# Designing a minibinder against a putative metallo-beta-lactamase superfamily protein from Diplodia seriata

Target sequence: MAAPTNLGIPASDAIVRVSIINTGARIRLPLSGFMEPPIEGHTHLDCPAYSFLIEHPQHGKHLFDFSIRKDWENLAPLIVDQTKGDALIEVEKDVLDVLEEHGIAATEIKSVIWSHWHCDHIGDPSRLPASTELVIGKGFLEALTPGYPVNPNSPFLETDYKSAIPPFPPSRIPTPR

Starting binder: MPDLSGLSDVEMFAIAAALSAIIDDGGKLTREQFELLEALNEAIEEMVKDEIVPLEIDPKTGRIRIRKN

The two are predicted to dock like this:
Amino acid sequence: MAAPTNLGIPASDAIVRVSIINTGARIRLPLSGFMEPPIEGHTHLDCPAYSFLIEHPQHGKHLFDFSIRKDWENLAPLIVDQTKGDALIEVEKDVLDVLEEHGIAATEIKSVIWSHWHCDHIGDPSRLPASTELVIGKGFLEALTPGYPVNPNSPFLETDYKSAIPPFPPSRIPTPR
Amino acid sequence: MPDLSGLSDVEMFAIAAALSAIIDDGGKLTREQFELLEALNEAIEEMVKDEIVPLEIDPKTGRIRIRKN
Repeated sequence: MAAPTNLGIPASDAIVRVSIINTGARIRLPLSGFMEPPIEGHTHLDCPAYSFLIEHPQHGKHLFDFSIRKDWENLAPLIVDQTKGDALIEVEKDVLDVLEEHGIAATEIKSVIWSHWHCDHIGDPSRLPASTELVIGKGFLEALTPGYPVNPNSPFLETDYKSAIPPFPPSRIPTPR
Repeated sequence: MPDLSGLSDVEMFAIAAALSAIIDDGGKLTREQFELLEALNEAIEEMVKDEIVPLEIDPKTGRIRIRKN
């Protein structure tokens, strides 16, 4: 099978290493949001949030998902209001804090890839140095921008995507205003 | 309690991720799916105790497993 030629990884026998990054972050989700019928005596599901560190010998370090930001109260108001009413977030460190404590500087991370736009996958991209790329799905910018505060009802901040690029040849990335 | 025997560590993550994606996409879980997800989350937390946990290839089976430190 031929390797995909446009992923930025040369065809090689190099082996990547994958590690789970566990900040201890979790969210307690109310069952009423995803269960029918209700379960007597159960109100919430505890959901840990993880990130994955991918290390390639030539292409460097990358993160798949970014977990929950430790200052979650600075998320878009829609998310904060839902959380204060229905969910409980527990988080004391974010992914970059854990990496730094283990000797990995944020500038060593070449890219962060989001699997989803929810708060337990996006972290705080504003903590990323300018040298780190934020990689998001092609339809994300079209479907979810503009973010808060430009769209006051967005679940997503304008500052969350300022450095974002699509994973394929680009459509135009919005400039912040 | 759902029976998790016969699942590899990576299968546990993959199934938990798939069930979580139903929730993320606004879907509903059945009671069986909820009980499975709850059990998987608990089992994964027992395996992921450190802040950085490497994955490795089990030399006996060739399967990917969470590295025991």

All structures and binding effects here are computed predictions, not measurements, and may be mistaken.

## Phe13→Leu/Phe34→Tyr/Glu51→Asp

We began with three binder positions. Phe13, in the first helix, touched target Ile20, Tyr50 and Phe52. Phe34, in the second, nestled among target Leu31, Met35, Ile39, His42 and Leu45, while loop residue Glu51 formed a salt bridge with target Lys93.

This candidate was predicted to be beneficial and became the working design. Tyr34 kept the hydrophobic neighbours and hydrogen-bonded to target His42, plausibly helping. Leu13 retained only target Ile20, Asp51 preserved the bridge, and binder Asp24 gained a hydrogen bond to target His121.

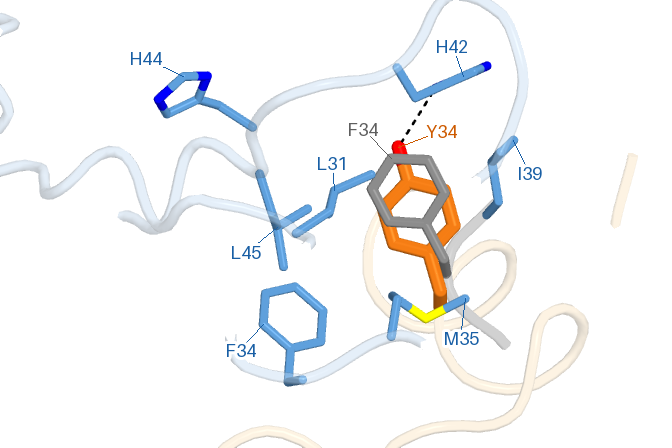
Phe34→Tyr near target Met35, His42 and Leu45, with the old side chain gray, the new orange and target residues blue. Only one of the repeated predictions is pictured each time, with dashes for its possible hydrogen bonds; the text follows the consensus of the predictions, so the two can differ.

## Gly27→Ala/Tyr34→Phe/Ile52→Leu/Val53→Leu

Gly27 grazed target Phe34, and Tyr34 bonded to target His42. In the binder's first strand, Ile52 touched target Ile21, Val98 and His102, and Val53 paired backbones with target Ile20.

The combination was predicted to be deleterious, so we kept the working design. Leu52 lay against target Ser19 and His102, and the pairing survived. Losing the tyrosine's hydrogen bond may have been the cost.

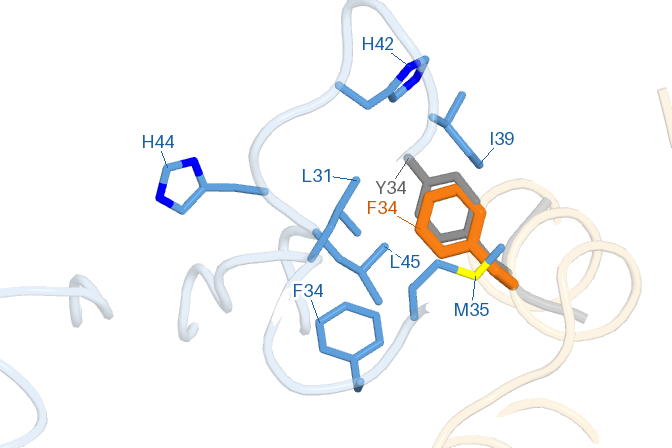
Tyr34→Phe beside target Ile39, His42 and Leu45.

## Ile23→Tyr/Val48→Leu/Leu55→Trp/Glu56→Phe

Ile23 leaned on target Phe34, Val48 on target Ile20, Asn22 and Tyr50, and Leu55 on target Val18 and Ile20. Glu56 had no lasting partner.

Here the predicted effect was strongly deleterious. Tyr23 reached more of the target, but Leu48 lost target Asn22 and Trp55 kept only its backbone bond to target Val18 and its contact with Ile20. Extra bulk probably disturbed a close fit.

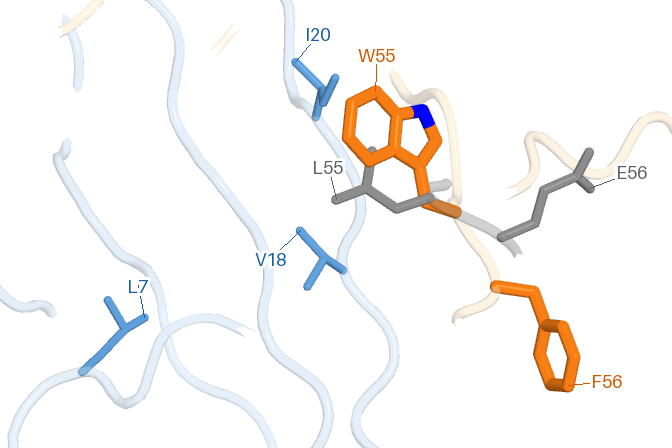
Leu55→Trp/Glu56→Phe near target Val18 and Ile20.

## Glu38→Gln/Lys49→Thr/Asp51→Glu

Glu38 rested on target Leu45, Lys49 brushed target Asn22, and Asp51 bridged to target Lys93.

These mutations were predicted to be neutral and were not kept. Thr49 lost its faint contact, while the others held theirs. Apparently either acid suits position 51, so Glu51→Asp probably did little for our first candidate.

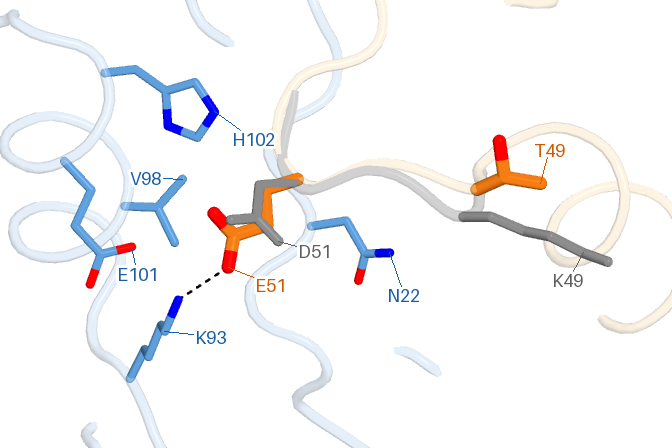
Asp51→Glu/Lys49→Thr near target Asn22, Lys93 and His102.

## Tyr34→Leu/Pro54→Lys/Leu55→Glu/Ile57→Leu

Tyr34 filled its pocket by target His42. Along the strand, Pro54 skimmed target Val18 and Ser19, Leu55 covered target Val18 and Ile20, and Ile57 made no stable contact.

A strongly deleterious prediction followed. Leu57 gained a backbone bond to target Val16, but Leu34 lost target Ile39 and the hydrogen bond. Glu55 gave up the side-chain packing, likely because a charge suits that greasy patch poorly.

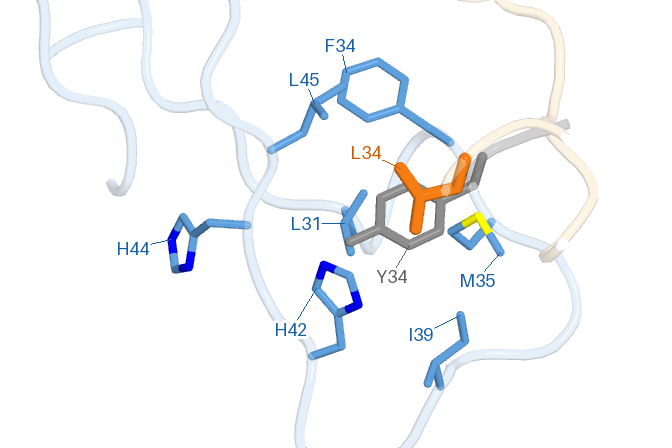
Tyr34→Leu among target Leu31, Ile39 and His42.

## Asp24→Gly/Leu29→Asn/Tyr34→Ser

Asp24 hydrogen-bonded to target His118 and His121. Loop residue Leu29 held target Phe34 through both backbone and side chain, and Tyr34 occupied the neighbouring pocket.

This candidate was predicted to be deleterious. Gly24 and Asn29 kept only glancing contacts, and Ser34 reached just target Leu31 and Phe34. Any of these weakened anchors could be responsible.

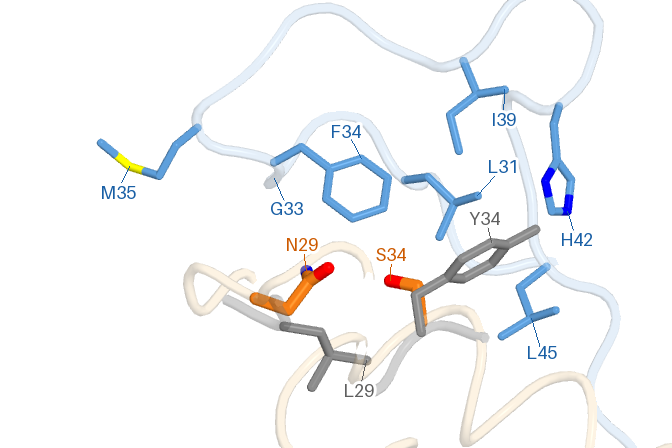
Tyr34→Ser/Leu29→Asn near target Leu31, Phe34 and His42.

## Asp24→Ser/Leu29→His/Leu55→Ile/Arg67→Ala

Again, Asp24 engaged the target histidines, Leu29 target Phe34, and Leu55 target Val18 and Ile20. Arg67 had no regular partner.

The prediction was severely deleterious. Ile55 kept its contacts and added target Phe52. The likelier trouble lay with Ser24, which retained only target His118, and His29, which traded target Phe34 for Leu31.

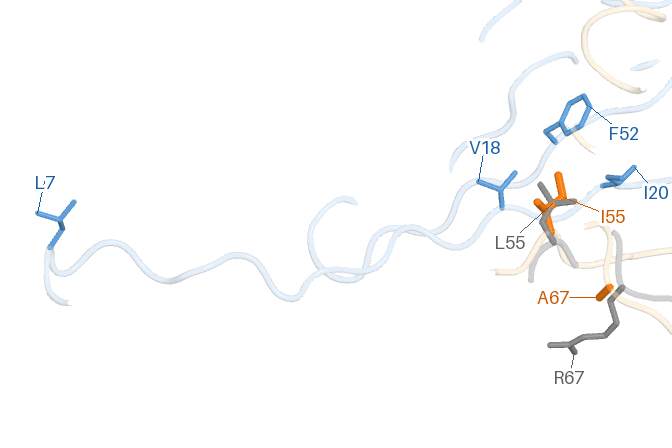
Leu55→Ile/Arg67→Ala near target Val18, Ile20 and Phe52.

## Leu29→Arg/Tyr34→Arg/Pro54→Glu/Ile66→Val

Leu29 and Tyr34 gripped the target's Leu31–Leu45 stretch. Pro54 lay lightly against the target strand, where Ile66 touched target Ile20.

Together, these were predicted to be strongly deleterious. Glu54 found a salt bridge to target Arg17, but Arg29 lost the backbone bond, Arg34 lost target Met35, His42 and Leu45, and Val66 hardly reached its partner. The largely nonpolar surface probably accommodated arginines badly.

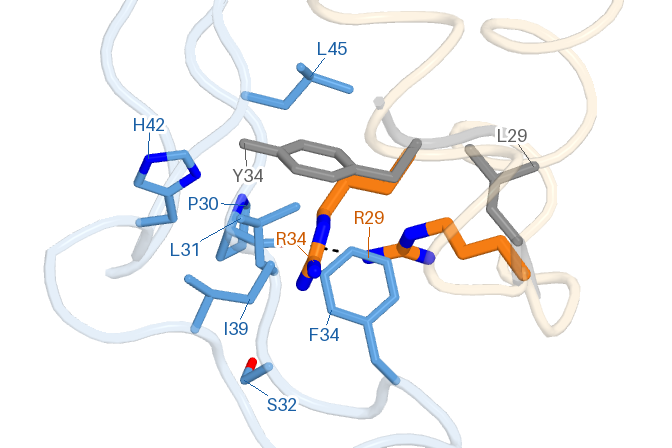
Tyr34→Arg/Leu29→Arg near target Leu31, Phe34 and Ile39.

## Leu29→Met/Glu38→His/Pro54→Val

Leu29 held target Phe34, Glu38 touched target Leu45, and Pro54 grazed target Val18 and Ser19.

The effect was predicted to be deleterious. Met29 and His38 preserved their contacts, and Val54 met target Arg17. Binder Arg67 also approached that arginine, possibly causing repulsion, but the contacts offer no clear explanation.

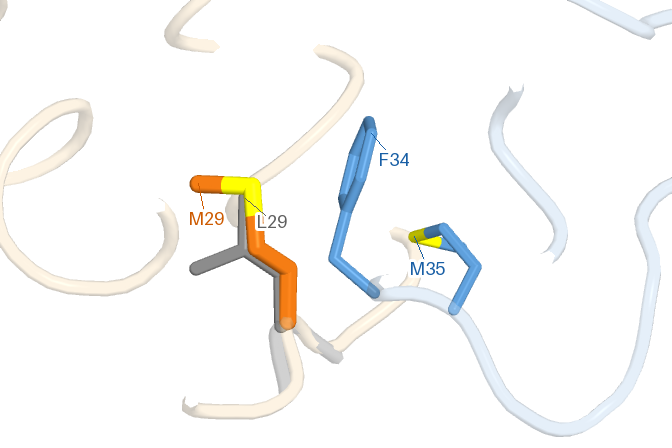
Leu29→Met beside target Phe34 and Met35.

## Leu13→Lys/Glu38→Asn/Arg67→Lys

Leu13 touched target Ile20 and Glu38 target Leu45, while Arg67 had no settled contact.

For this candidate, the prediction was deleterious. Asn38 held on, but Lys13 lost target Ile20, and binder Asp24 lost target His116 and His121. A charge beside the hydrophobic strand may have been unwelcome.

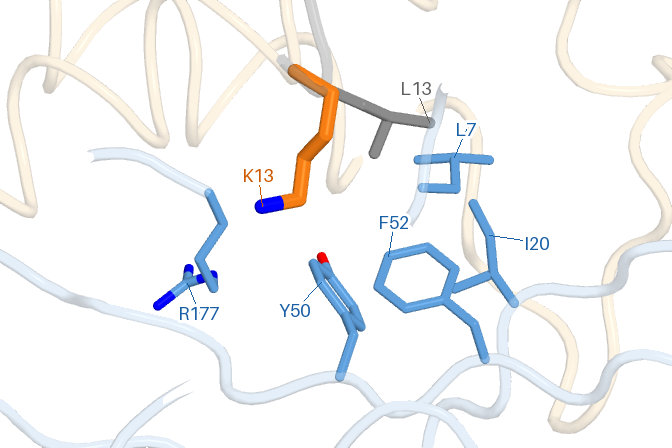
Leu13→Lys near target Ile20, Tyr50 and Phe52.

## Leu13→Gln/Lys28→Met/Glu56→Gln

Leu13 sat against target Ile20, and loop residue Lys28 against target Phe34. Glu56 lacked a partner.

These mutations were predicted to be strongly deleterious. Met28 added target Met35 and Glu36, while Gln13 exchanged target Ile20 for Phe52. Polarity at position 13 is again a suspect, though the contacts hardly explain so large a drop.

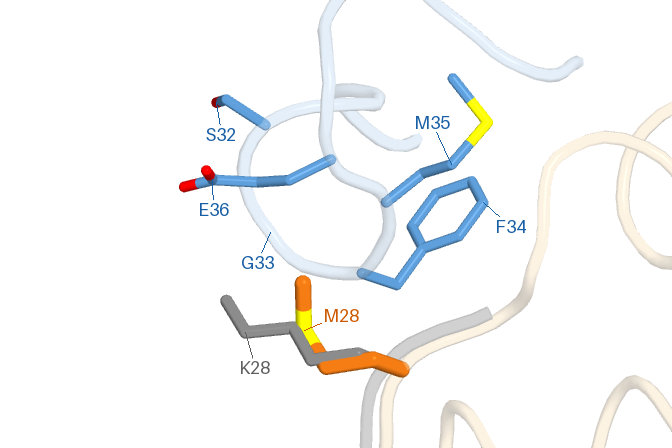
Lys28→Met beside target Phe34, Met35 and Glu36.

## Leu37→Met/Val48→Leu/Pro54→Tyr/Arg67→Val

Leu37 touched target Leu45, and Val48 fitted among target Ile20, Asn22 and Tyr50. Pro54 made only slight contact, and Arg67 nothing persistent.

The predicted outcome was heavily deleterious. Met37 kept its partner and Tyr54 reached target Arg17 and Ser19. However, Leu48 no longer packed against target Asn22, and binder Leu13 and Ile66 both left target Ile20. Larger residues may have pried this region apart.

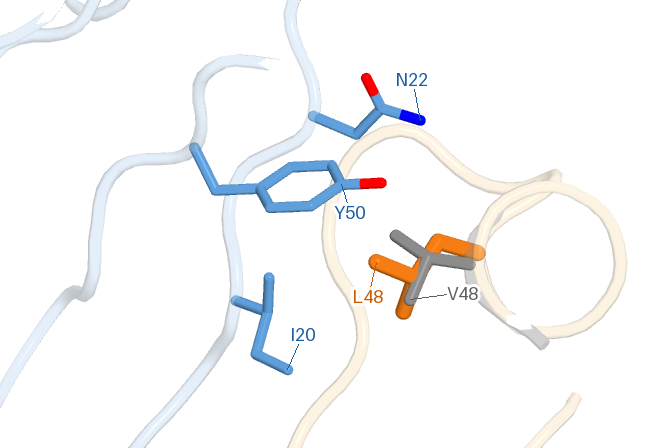
Val48→Leu among target Ile20, Asn22 and Tyr50.

## Leu13→Lys/Lys28→Arg/Glu45→Arg/Pro54→Lys

Leu13 touched target Ile20, Lys28 touched target Phe34, and Pro54 skimmed the target strand. Glu45, in the second helix, formed a salt bridge with target Arg26.

This set was predicted to be strongly deleterious. Arg28 added target Glu36, but Lys13 left target Ile20 and Arg45 lost the bridge. Reversing a complementary charge probably contributed.

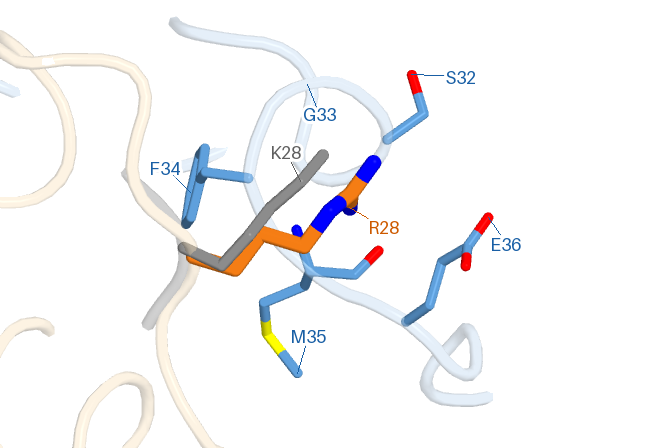
Lys28→Arg near target Phe34 and Glu36.

## Ala17→Met/Met47→Leu/Ile52→Leu/Lys68→Arg

Of these, only Ile52 had steady contacts, with target Ile21, Val98 and His102.

The candidate was predicted to be beneficial and became the working design. Met17 reached from the first helix to target Phe52, Leu52 settled against target Ser19 and His102, and binder Asp51 hydrogen-bonded to that histidine. Leu47 and Arg68 stayed unengaged. The rearrangement around Leu52 had also appeared in a deleterious candidate, so methionine's added hydrophobic contact is an attractive, unproven explanation.

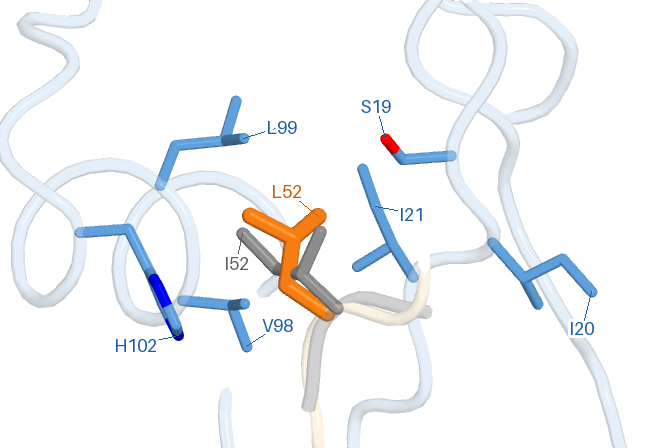
Ile52→Leu near target Ser19, Ile21 and His102.

## Glu38→Val/Glu45→Asp/Leu52→Gln/Leu55→Asn

Glu38 touched target Leu45, and Glu45 bridged to target Arg26. Leu52 lay against target Ser19 and His102, and Leu55 against target Val18 and Ile20.

The mutations were predicted to be deleterious, and the binder shifted position. Asp45 kept the bridge, but Val38 and Gln52 made little contact, Asn55 switched its backbone bond from target Val18 to Ile20, and binder Asp51 lost target Asn22 and Lys93. Polar replacements likely let the strand slip.

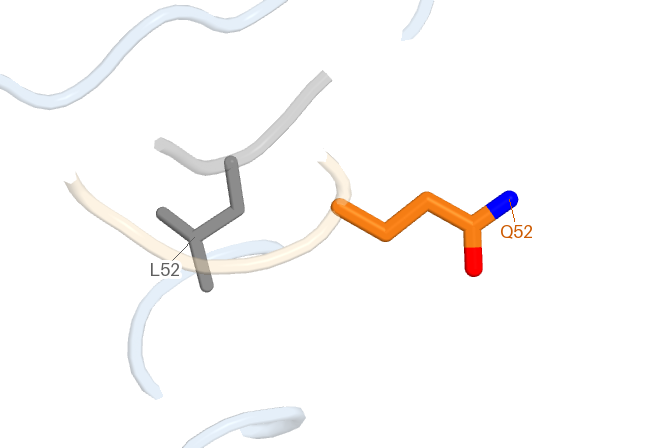
Leu52→Gln, with the old binder laid onto the new pose and no target residue near enough to draw.

## Leu29→Tyr/Asp50→Thr/Val53→Gly/Pro54→Tyr

Leu29 held target Phe34, Asp50 brushed target Asn22, Val53 paired with target Ile20, and Pro54 grazed target Val18 and Ser19.

A strongly deleterious effect was predicted. The backbone bonds survived, but Tyr29's side chain went to target Leu45, Tyr54 met target Arg17, and binder Asp25 lost its hydrogen bond to target His116. Glycine in place of valine may also have loosened the strand.

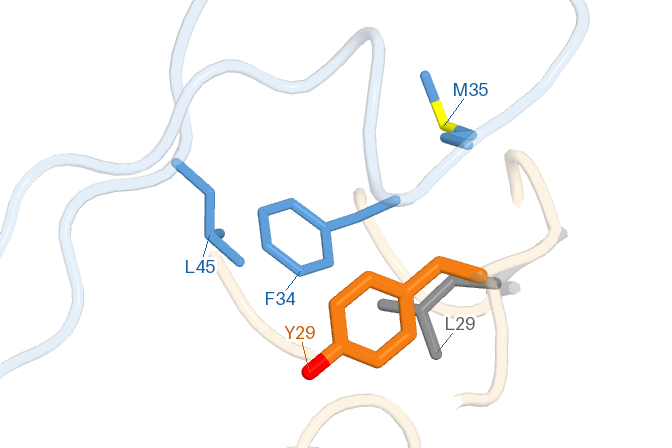
Leu29→Tyr near target Phe34, Met35 and Leu45.

## What this target wants

The best design carried Phe13→Leu/Ala17→Met/Phe34→Tyr/Met47→Leu/Glu51→Asp/Ile52→Leu/Lys68→Arg and was predicted to bind better than the start, with a confidently modelled interface.

Final binder: MPDLSGLSDVEMLAIAMALSAIIDDGGKLTREQYELLEALNEAIEELVKDDLVPLEIDPKTGRIRIRRN

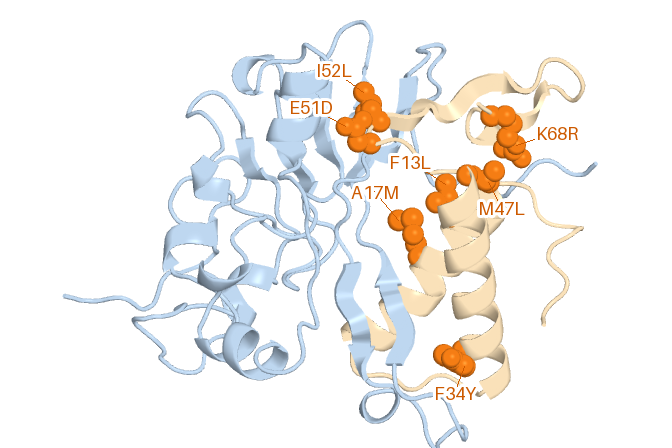
The final complex, with the target pale blue, the binder pale orange and changed side chains as orange spheres.

Because mutations always came in groups, preferences at single positions remain inferences. The predictions favor a binder whose residues 51, 53 and 55 pair backbones with target Asn22, Ile20 and Val18. Around that strand they favor nonpolar side chains: Leu13, Met17, a compact Val48, Leu52, Leu55 and Ile66. Every candidate replacing Pro54 was predicted to be deleterious.

Along the target's Leu31–Leu45 stretch, they favor binder Leu29 against target Phe34, and Tyr34, whose ring fills the pocket while its hydroxyl can bond to target His42. They also favor binder acids at 24 and 25 by the target histidines, at 45 opposite target Arg26, and at 51 opposite target Lys93.

What they disfavor is polarity at binder positions 13, 29 and 55, loss of the tyrosine at 34, extra bulk at 48 and a positive charge at 45.